Researcher: The target is glyoxalase, with this sequence: MRISMTFDCADARAQARFWATALDYEEAPPPEGWTNWDDWLRDNDVPETEWNDGAWLRDPEGVRPAISFLKVPEPKTAKNRIHIDLQVSGGRHLADPEGNEFCVA

The starting nanobody, numbered sequentially along its chain, is: EVQLVESGGGVVQPGGSLRLSCAASGFTLGVYPMYWYRQAAGIERELIASINMDGDTDYVDSVKGRFTISRDNSENTMYLQMNSLRAEDTGLYYCAKAIVWGYFGGASEAAIDYWGQGTLVTVSS

Modeller: Every structure and binding verdict here is a prediction from a modelled interface, not a measurement.

Researcher: The first mutant combines V100I and G102S in the binder's CDR3 loop. Val100 rests against target Asp53 and Leu70, while Gly102 grazes target Trp56. What do these swaps do to the strength of the complex?

Modeller: They are predicted to weaken it greatly, so the starting design remains the running best. The mutant has no reliable placement on the target, leaving no contacts to explain the loss.

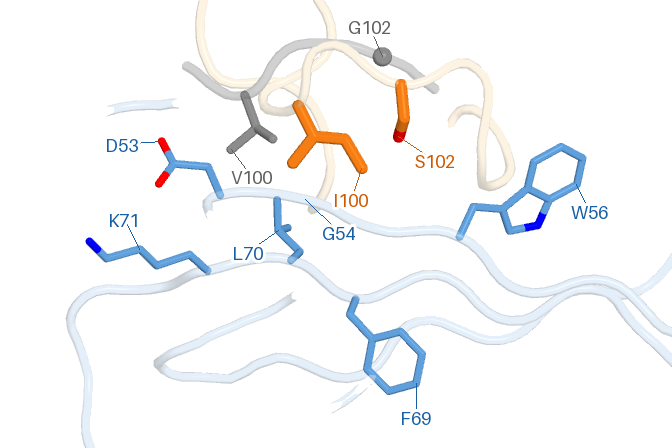
V100I and G102S near target Asp53, Trp56 and Leu70, with old side chains gray, new ones orange and target residues blue. These views use one predicted model apiece and draw its polar contacts as dashes; the text counts only contacts that most of the models share.

Researcher: Ala111 in CDR3 has no lasting contact with the target. Is A111Y a help, a hindrance or neither for binding?

Modeller: A predicted help, and it joins the running best. Tyr111 lies against target Leu70 and hydrogen-bonds to Asp8, while binder Gly105 gains a backbone hydrogen bond to target Thr6. The ring probably covers surface that alanine cannot reach.

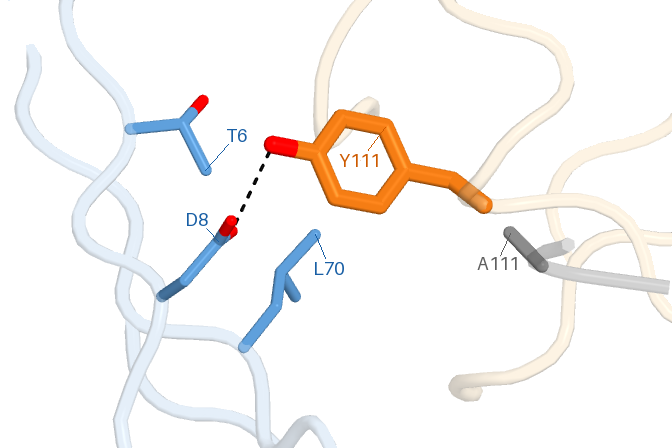
A111Y beside target Thr6, Asp8 and Leu70.

Researcher: Thr28 in CDR1 brushes target Asn44. Trp101 in CDR3 nestles among target Trp37, Leu41, Glu50, Trp51 and Trp56, hydrogen-bonding to the Glu50 backbone. Are T28Q and W101V together likely to reinforce the interaction?

Modeller: No, they are predicted to undermine it, and neither is kept. Gln28 hydrogen-bonds to the target's Asn44 backbone, but Val101 meets only target Trp40 and Val46. Valine probably cannot fill the largely hydrophobic pocket that holds tryptophan, though the pairing prevents firm blame.

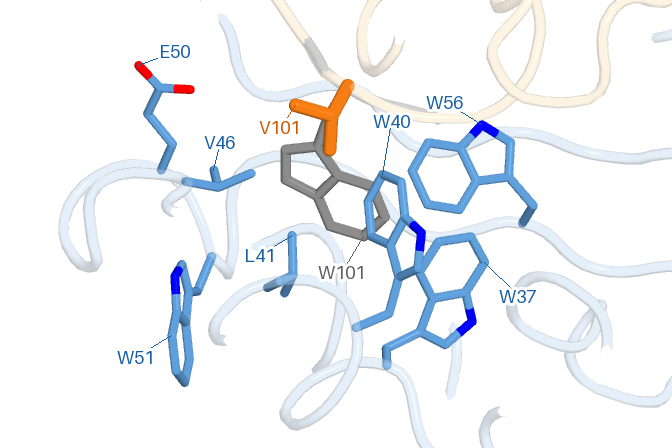
W101V among target Trp37, Trp40, Leu41, Val46 and Trp56.

Researcher: Binder Gly102 skims target Trp56, and Phe104, also in CDR3, hydrogen-bonds through its backbone to target Ser68. Is G102I with F104M a gain, a loss or neutral for binding?

Modeller: A predicted loss, so both are dropped. Ile102 presses against target Gly54, Ala55, Trp56 and Leu70, while Met104 hardly reaches target Thr6. The binder shifts: its Tyr103 picks up target Ala66 and Ser68, but its Met53 leaves target Pro31 and Trp37. Added bulk at 102 may displace the loop.

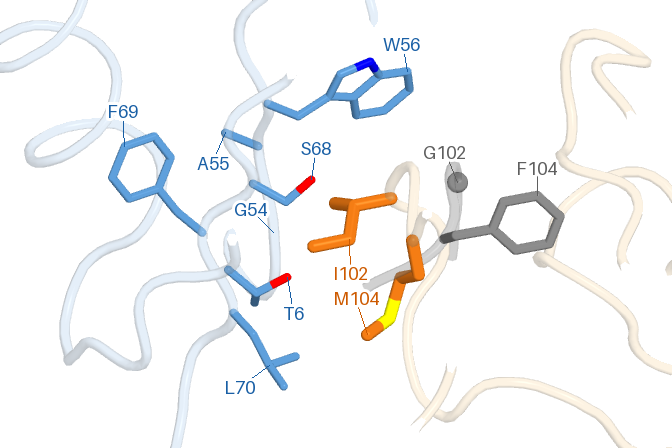
G102I and F104M with target Thr6, Trp56, Ser68 and Leu70.

Researcher: Binder Tyr111 contacts target Leu70 and hydrogen-bonds to Asp8. Does Y111F bring stronger binding than the running best?

Modeller: No, predicted binding is about equal, and tyrosine stays. Phe111 keeps the Leu70 contact without the hydrogen bond, suggesting that the ring matters more than the hydroxyl.

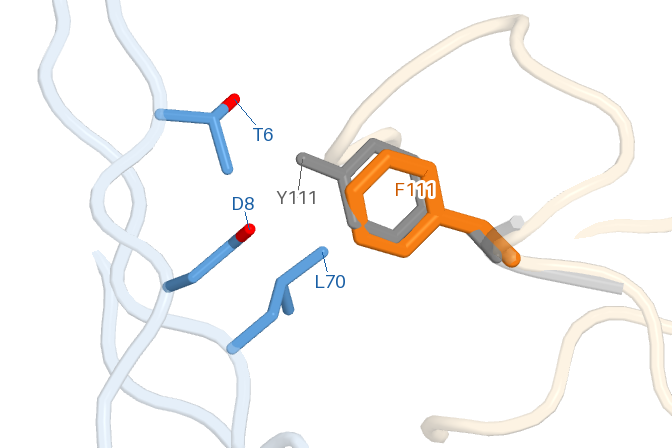
Y111F beside target Thr6, Asp8 and Leu70.

Researcher: Val31 in CDR1 leans on target Trp40 and Asn44, and binder Trp101 occupies the pocket around target Trp37 and Trp56. What would you expect from V31H with W101V?

Modeller: Expect much weaker binding, so neither carries forward. No dependable bound arrangement emerges, and contacts cannot explain the result. Both mutants containing W101V fare poorly, which points toward the missing tryptophan, but histidine may add its own cost.

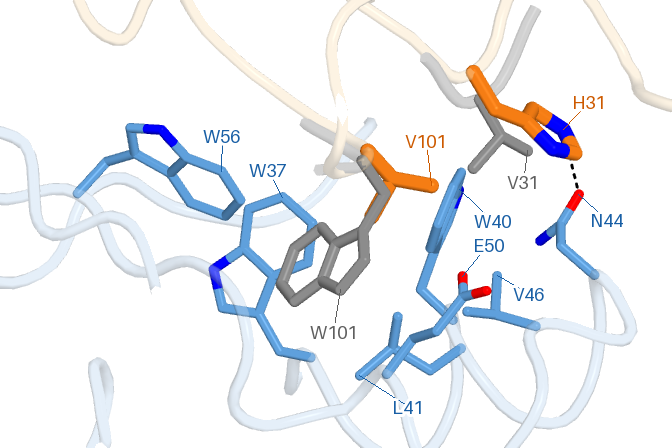
W101V and V31H with target Trp37, Trp40, Asn44 and Trp56.

Researcher: Binder Phe104 has that backbone hydrogen bond to target Ser68. What does F104V alone do to the strength of the complex?

Modeller: Nothing notable in the prediction, and phenylalanine is retained. Val104 makes no persistent target contact, so both the ring and that bond appear dispensable.

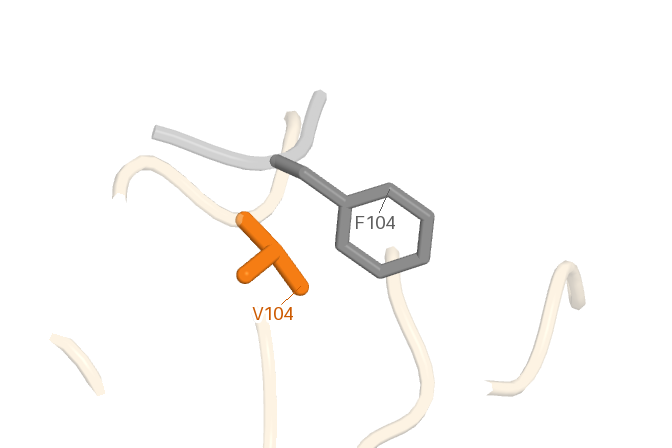
F104V, with no target residue near enough to draw.

Researcher: Binder Val100 now sits against target Asp53, Trp56 and Leu70. What is your verdict on V100Y: help, hindrance or neither?

Modeller: A hindrance to computed binding, so valine stays. Tyr100 keeps Asp53 and Leu70 and hydrogen-bonds to the target's Lys71 backbone, but loses Trp56. Binder Gly105 also loses its bond to target Thr6. The larger side chain probably disturbs the loop more than its new bond repays.

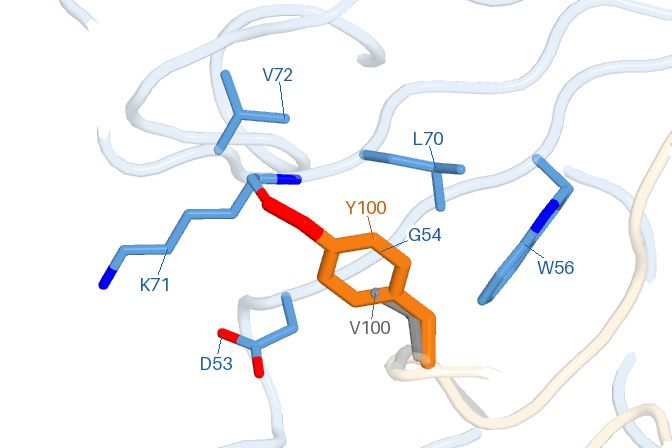
V100Y among target Asp53, Trp56, Leu70 and Lys71.

Researcher: Tyr32 in CDR1 hydrogen-bonds to target Glu50, and binder Tyr111 engages target Asp8 and Leu70. Is Y32F with Y111M likely to reinforce the interaction?

Modeller: No, the modelled interaction is undermined, and both tyrosines stay. Phe32 scarcely meets Glu50, Met111 keeps only Leu70, and binder Trp101 loses its packing against Glu50. Since the Asp8 bond looks expendable, the cost may come from the hydroxyl at 32, the ring at 111, or both.

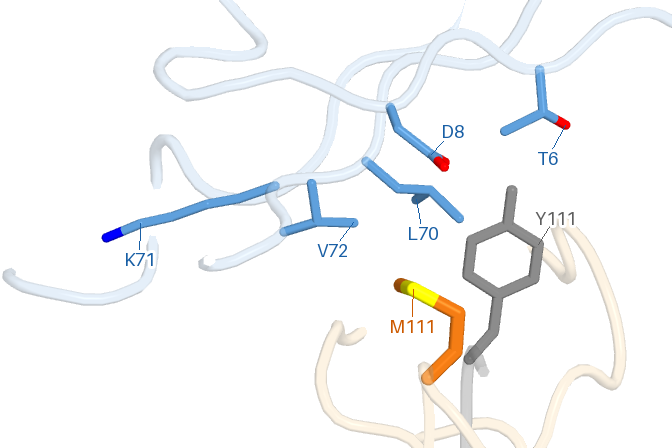
Y111M near target Thr6, Asp8 and Leu70.

Researcher: Met53 in CDR2 lies across target Pro31, Trp37 and Trp40. Label M53A as gain, loss or neutral for binding.

Modeller: A predicted gain, carried forward with A111Y. Ala53 touches only Trp40, but binder Asp54 and Tyr103 now reach target Pro31, and the backbone of binder Phe104 hydrogen-bonds to target Trp56. Some contacts lapse, including binder Val100 with Trp56. Trimming methionine plausibly lets the neighbouring residues settle closer.

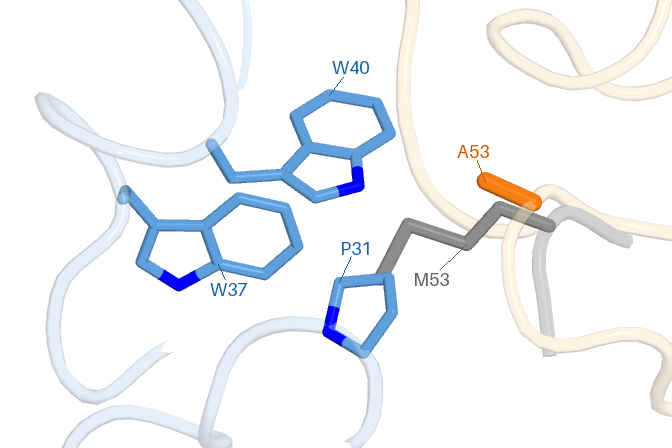
M53A facing target Pro31, Trp37 and Trp40.

Researcher: Binder Val31 touches target Trp40 and Asn44. Tyr103 in CDR3 hydrogen-bonds to the target's Pro29 backbone and contacts Pro30, Pro31, Trp37 and Trp56. Does V31I with Y103W bind more strongly than the running best?

Modeller: No, predicted binding weakens, and the pair is discarded. Both new side chains keep their packing partners, but the Pro29 bond disappears, as do the backbone bonds from binder Phe104 to target Trp56 and Ser68. Extra bulk at either site may spoil the hydrogen-bond geometry.

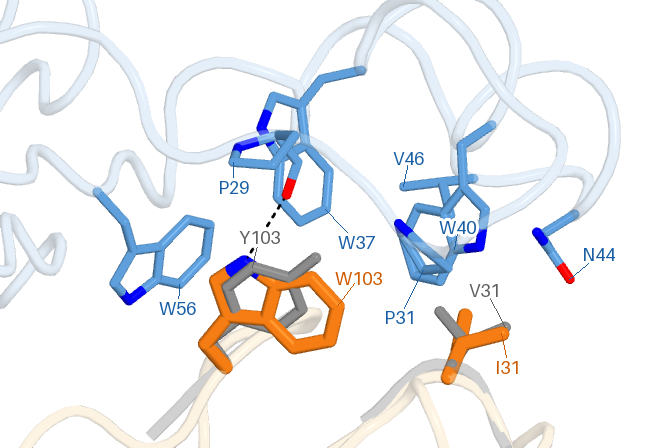
Y103W and V31I with target Pro29, Trp37, Trp40, Asn44 and Trp56.

Researcher: Binder Gly102 lightly contacts target Trp37, Trp40 and Trp56, and the backbone of Gly105, also in CDR3, bonds to target Thr6. What would you expect from G102P with G105S?

Modeller: Expect far weaker binding, so both glycines stay. Pro102 packs against those tryptophans and target Pro31, but Ser105 loses Thr6, and binder Ala53 and Asp54 come away from target Trp40 and Pro31. The loop may need backbone shapes that glycine adopts most easily, although neither swap is isolated.

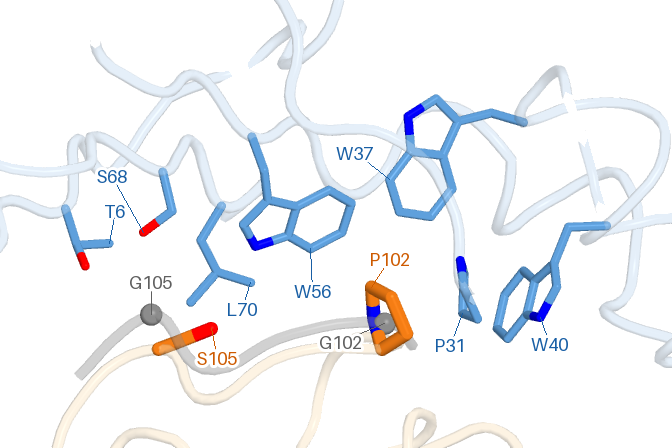
G102P and G105S near target Thr6, Pro31, Trp37, Trp40 and Trp56.

Researcher: Neither Thr28 in CDR1 nor Ile99 in CDR3 currently holds a stable target contact. What do T28K and I99R do to the strength of the complex?

Modeller: They are predicted to strengthen it, and both enter the running best. Lys28 forms a salt bridge with target Asp45, and Arg99 hydrogen-bonds to the target's Lys71 backbone, though binder Tyr111 loses its packing against target Asp8. Long, positive side chains probably suit this acidic surface, but their separate contributions are unknown.

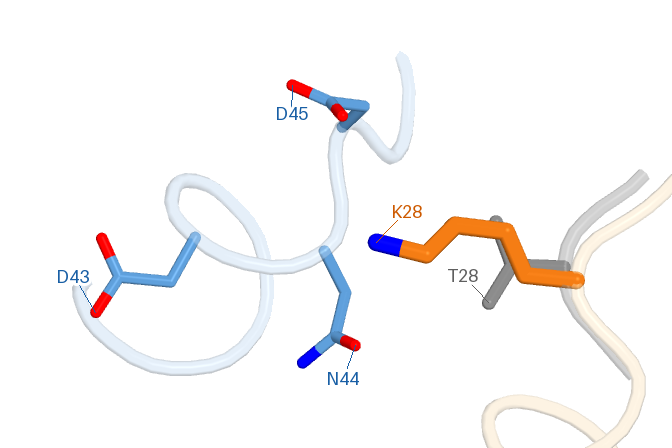
T28K beside target Asp43, Asn44 and Asp45.

Researcher: Binder Phe104 now only grazes target Trp56 and Ser68. Is F104E a help, a hindrance or neither?

Modeller: Neither, by prediction, so the running best stands. Glu104 brushes the same residues, and binder Tyr103 gains a backbone hydrogen bond to target Trp56. As with valine, the side chain seems too peripheral to matter much.

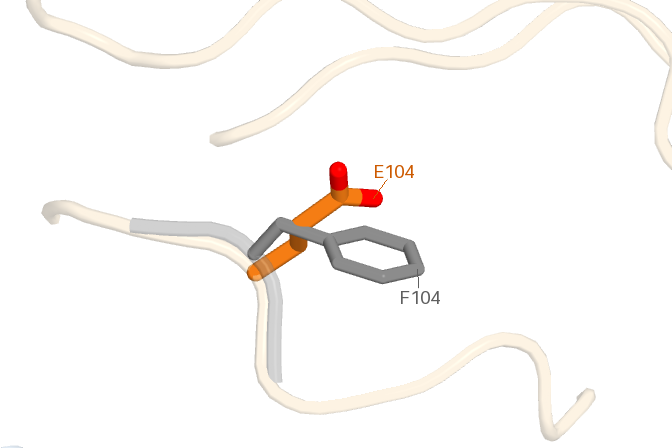
F104E, with no target residue within drawing distance.

Researcher: Binder Trp101 is surrounded by target Trp37, Trp40, Leu41, Trp51, Gly54 and Trp56, and still bonds to the Glu50 backbone. Is W101D likely to reinforce the interaction?

Modeller: No, it is predicted to undermine it, so tryptophan stays. Asp101 packs only against Trp40 and puts negative charge near target Glu50. This single swap isolates the position's importance, with lost hydrophobic burial and charge repulsion the likely causes.

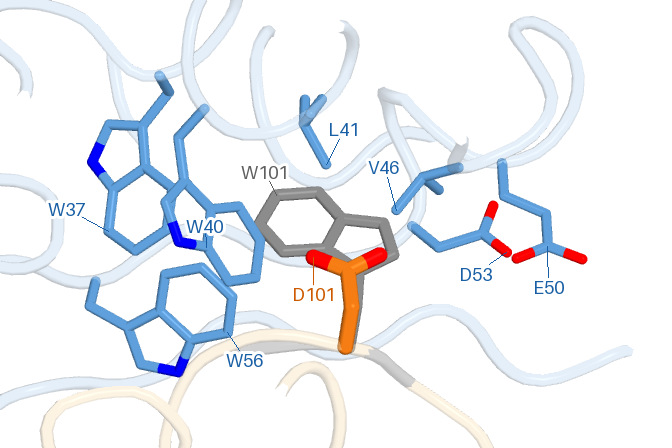
W101D among target Trp37, Trp40, Leu41, Glu50 and Trp56.

Researcher: Binder Tyr103 bonds to the target's Pro29 backbone and rests on Pro31, Trp37 and Trp56. Binder Tyr111 contacts target Thr6 and Leu70 and bonds to Asp8. Is Y103F with Y111A a gain, a loss or neutral?

Modeller: A large predicted loss, and neither is adopted. Phe103 retains only the two tryptophans, while Ala111 has no sustained contact. Undoing the earlier gain at 111 probably contributes, and losing the Pro29 bond may compound it.

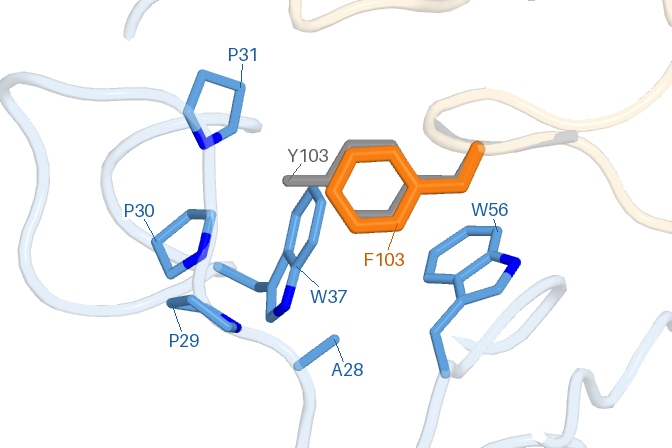
Y103F beside target Pro29, Pro31, Trp37 and Trp56.

Researcher: Binder Tyr103 has those same partners, and Gly106 in CDR3 just reaches target Thr6. Does Y103I with G106H bring stronger binding than the running best?

Modeller: No, computed binding weakens, so both are left out. Ile103 keeps target Pro31 and Trp37 but loses Pro29 and Trp56, while His106 settles against Thr6. Binder Trp101 and Phe104 gain packing, yet Arg99 and Gly105 lose their hydrogen bonds to the target. Either swap could be rearranging the loop.

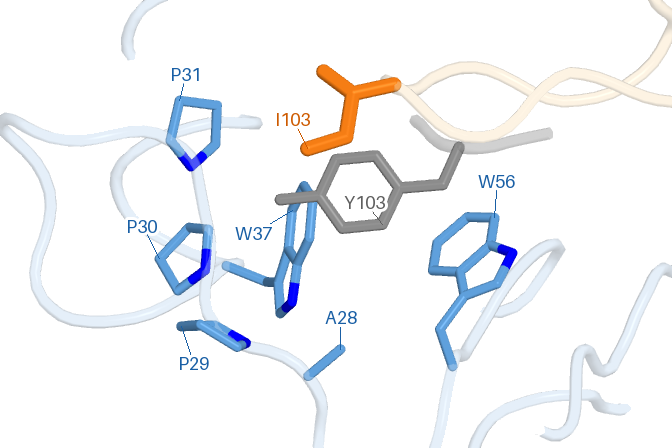
Y103I near target Pro29, Pro31, Trp37 and Trp56.

Researcher: Which design is best overall?

Modeller: The one carrying T28K, M53A, I99R and A111Y. It has a confidently modelled interface and is predicted to bind far better than the start. Its sequence is: EVQLVESGGGVVQPGGSLRLSCAASGFKLGVYPMYWYRQAAGIERELIASINADGDTDYVDSVKGRFTISRDNSENTMYLQMNSLRAEDTGLYYCAKARVWGYFGGASEAYIDYWGQGTLVTVSS

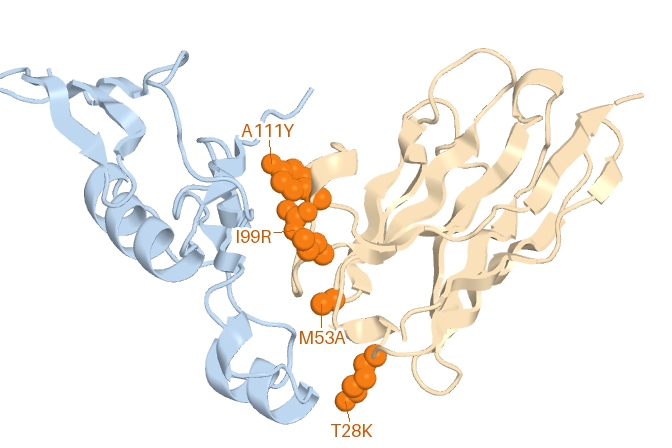
The final complex, with the target pale blue, the binder pale orange and side chains that differ from the start as orange spheres.

Researcher: What does this target want from a binder?

Modeller: The predictions favor aromatic side chains in CDR3. Binder Trp101 fills the target's tryptophan-rich pocket, and Tyr103 combines ring packing with a bond to the target's Pro29 backbone. Position 111 takes tyrosine or phenylalanine against target Leu70.

Around that core, they favor small alanine at binder position 53, compact valine at 100, and Lys28 with Arg99 reaching target Asp45 and the Lys71 backbone. Binder Val31, Tyr32 and the glycines at 102, 105 and 106 look worth keeping, though that evidence comes only from paired swaps. Position 104 tolerates quite different side chains.

They disfavor a small or acidic residue at 101, stripping the rings from 103 or 111, and added bulk at 100 or, less certainly, 102, where new contacts come with losses elsewhere.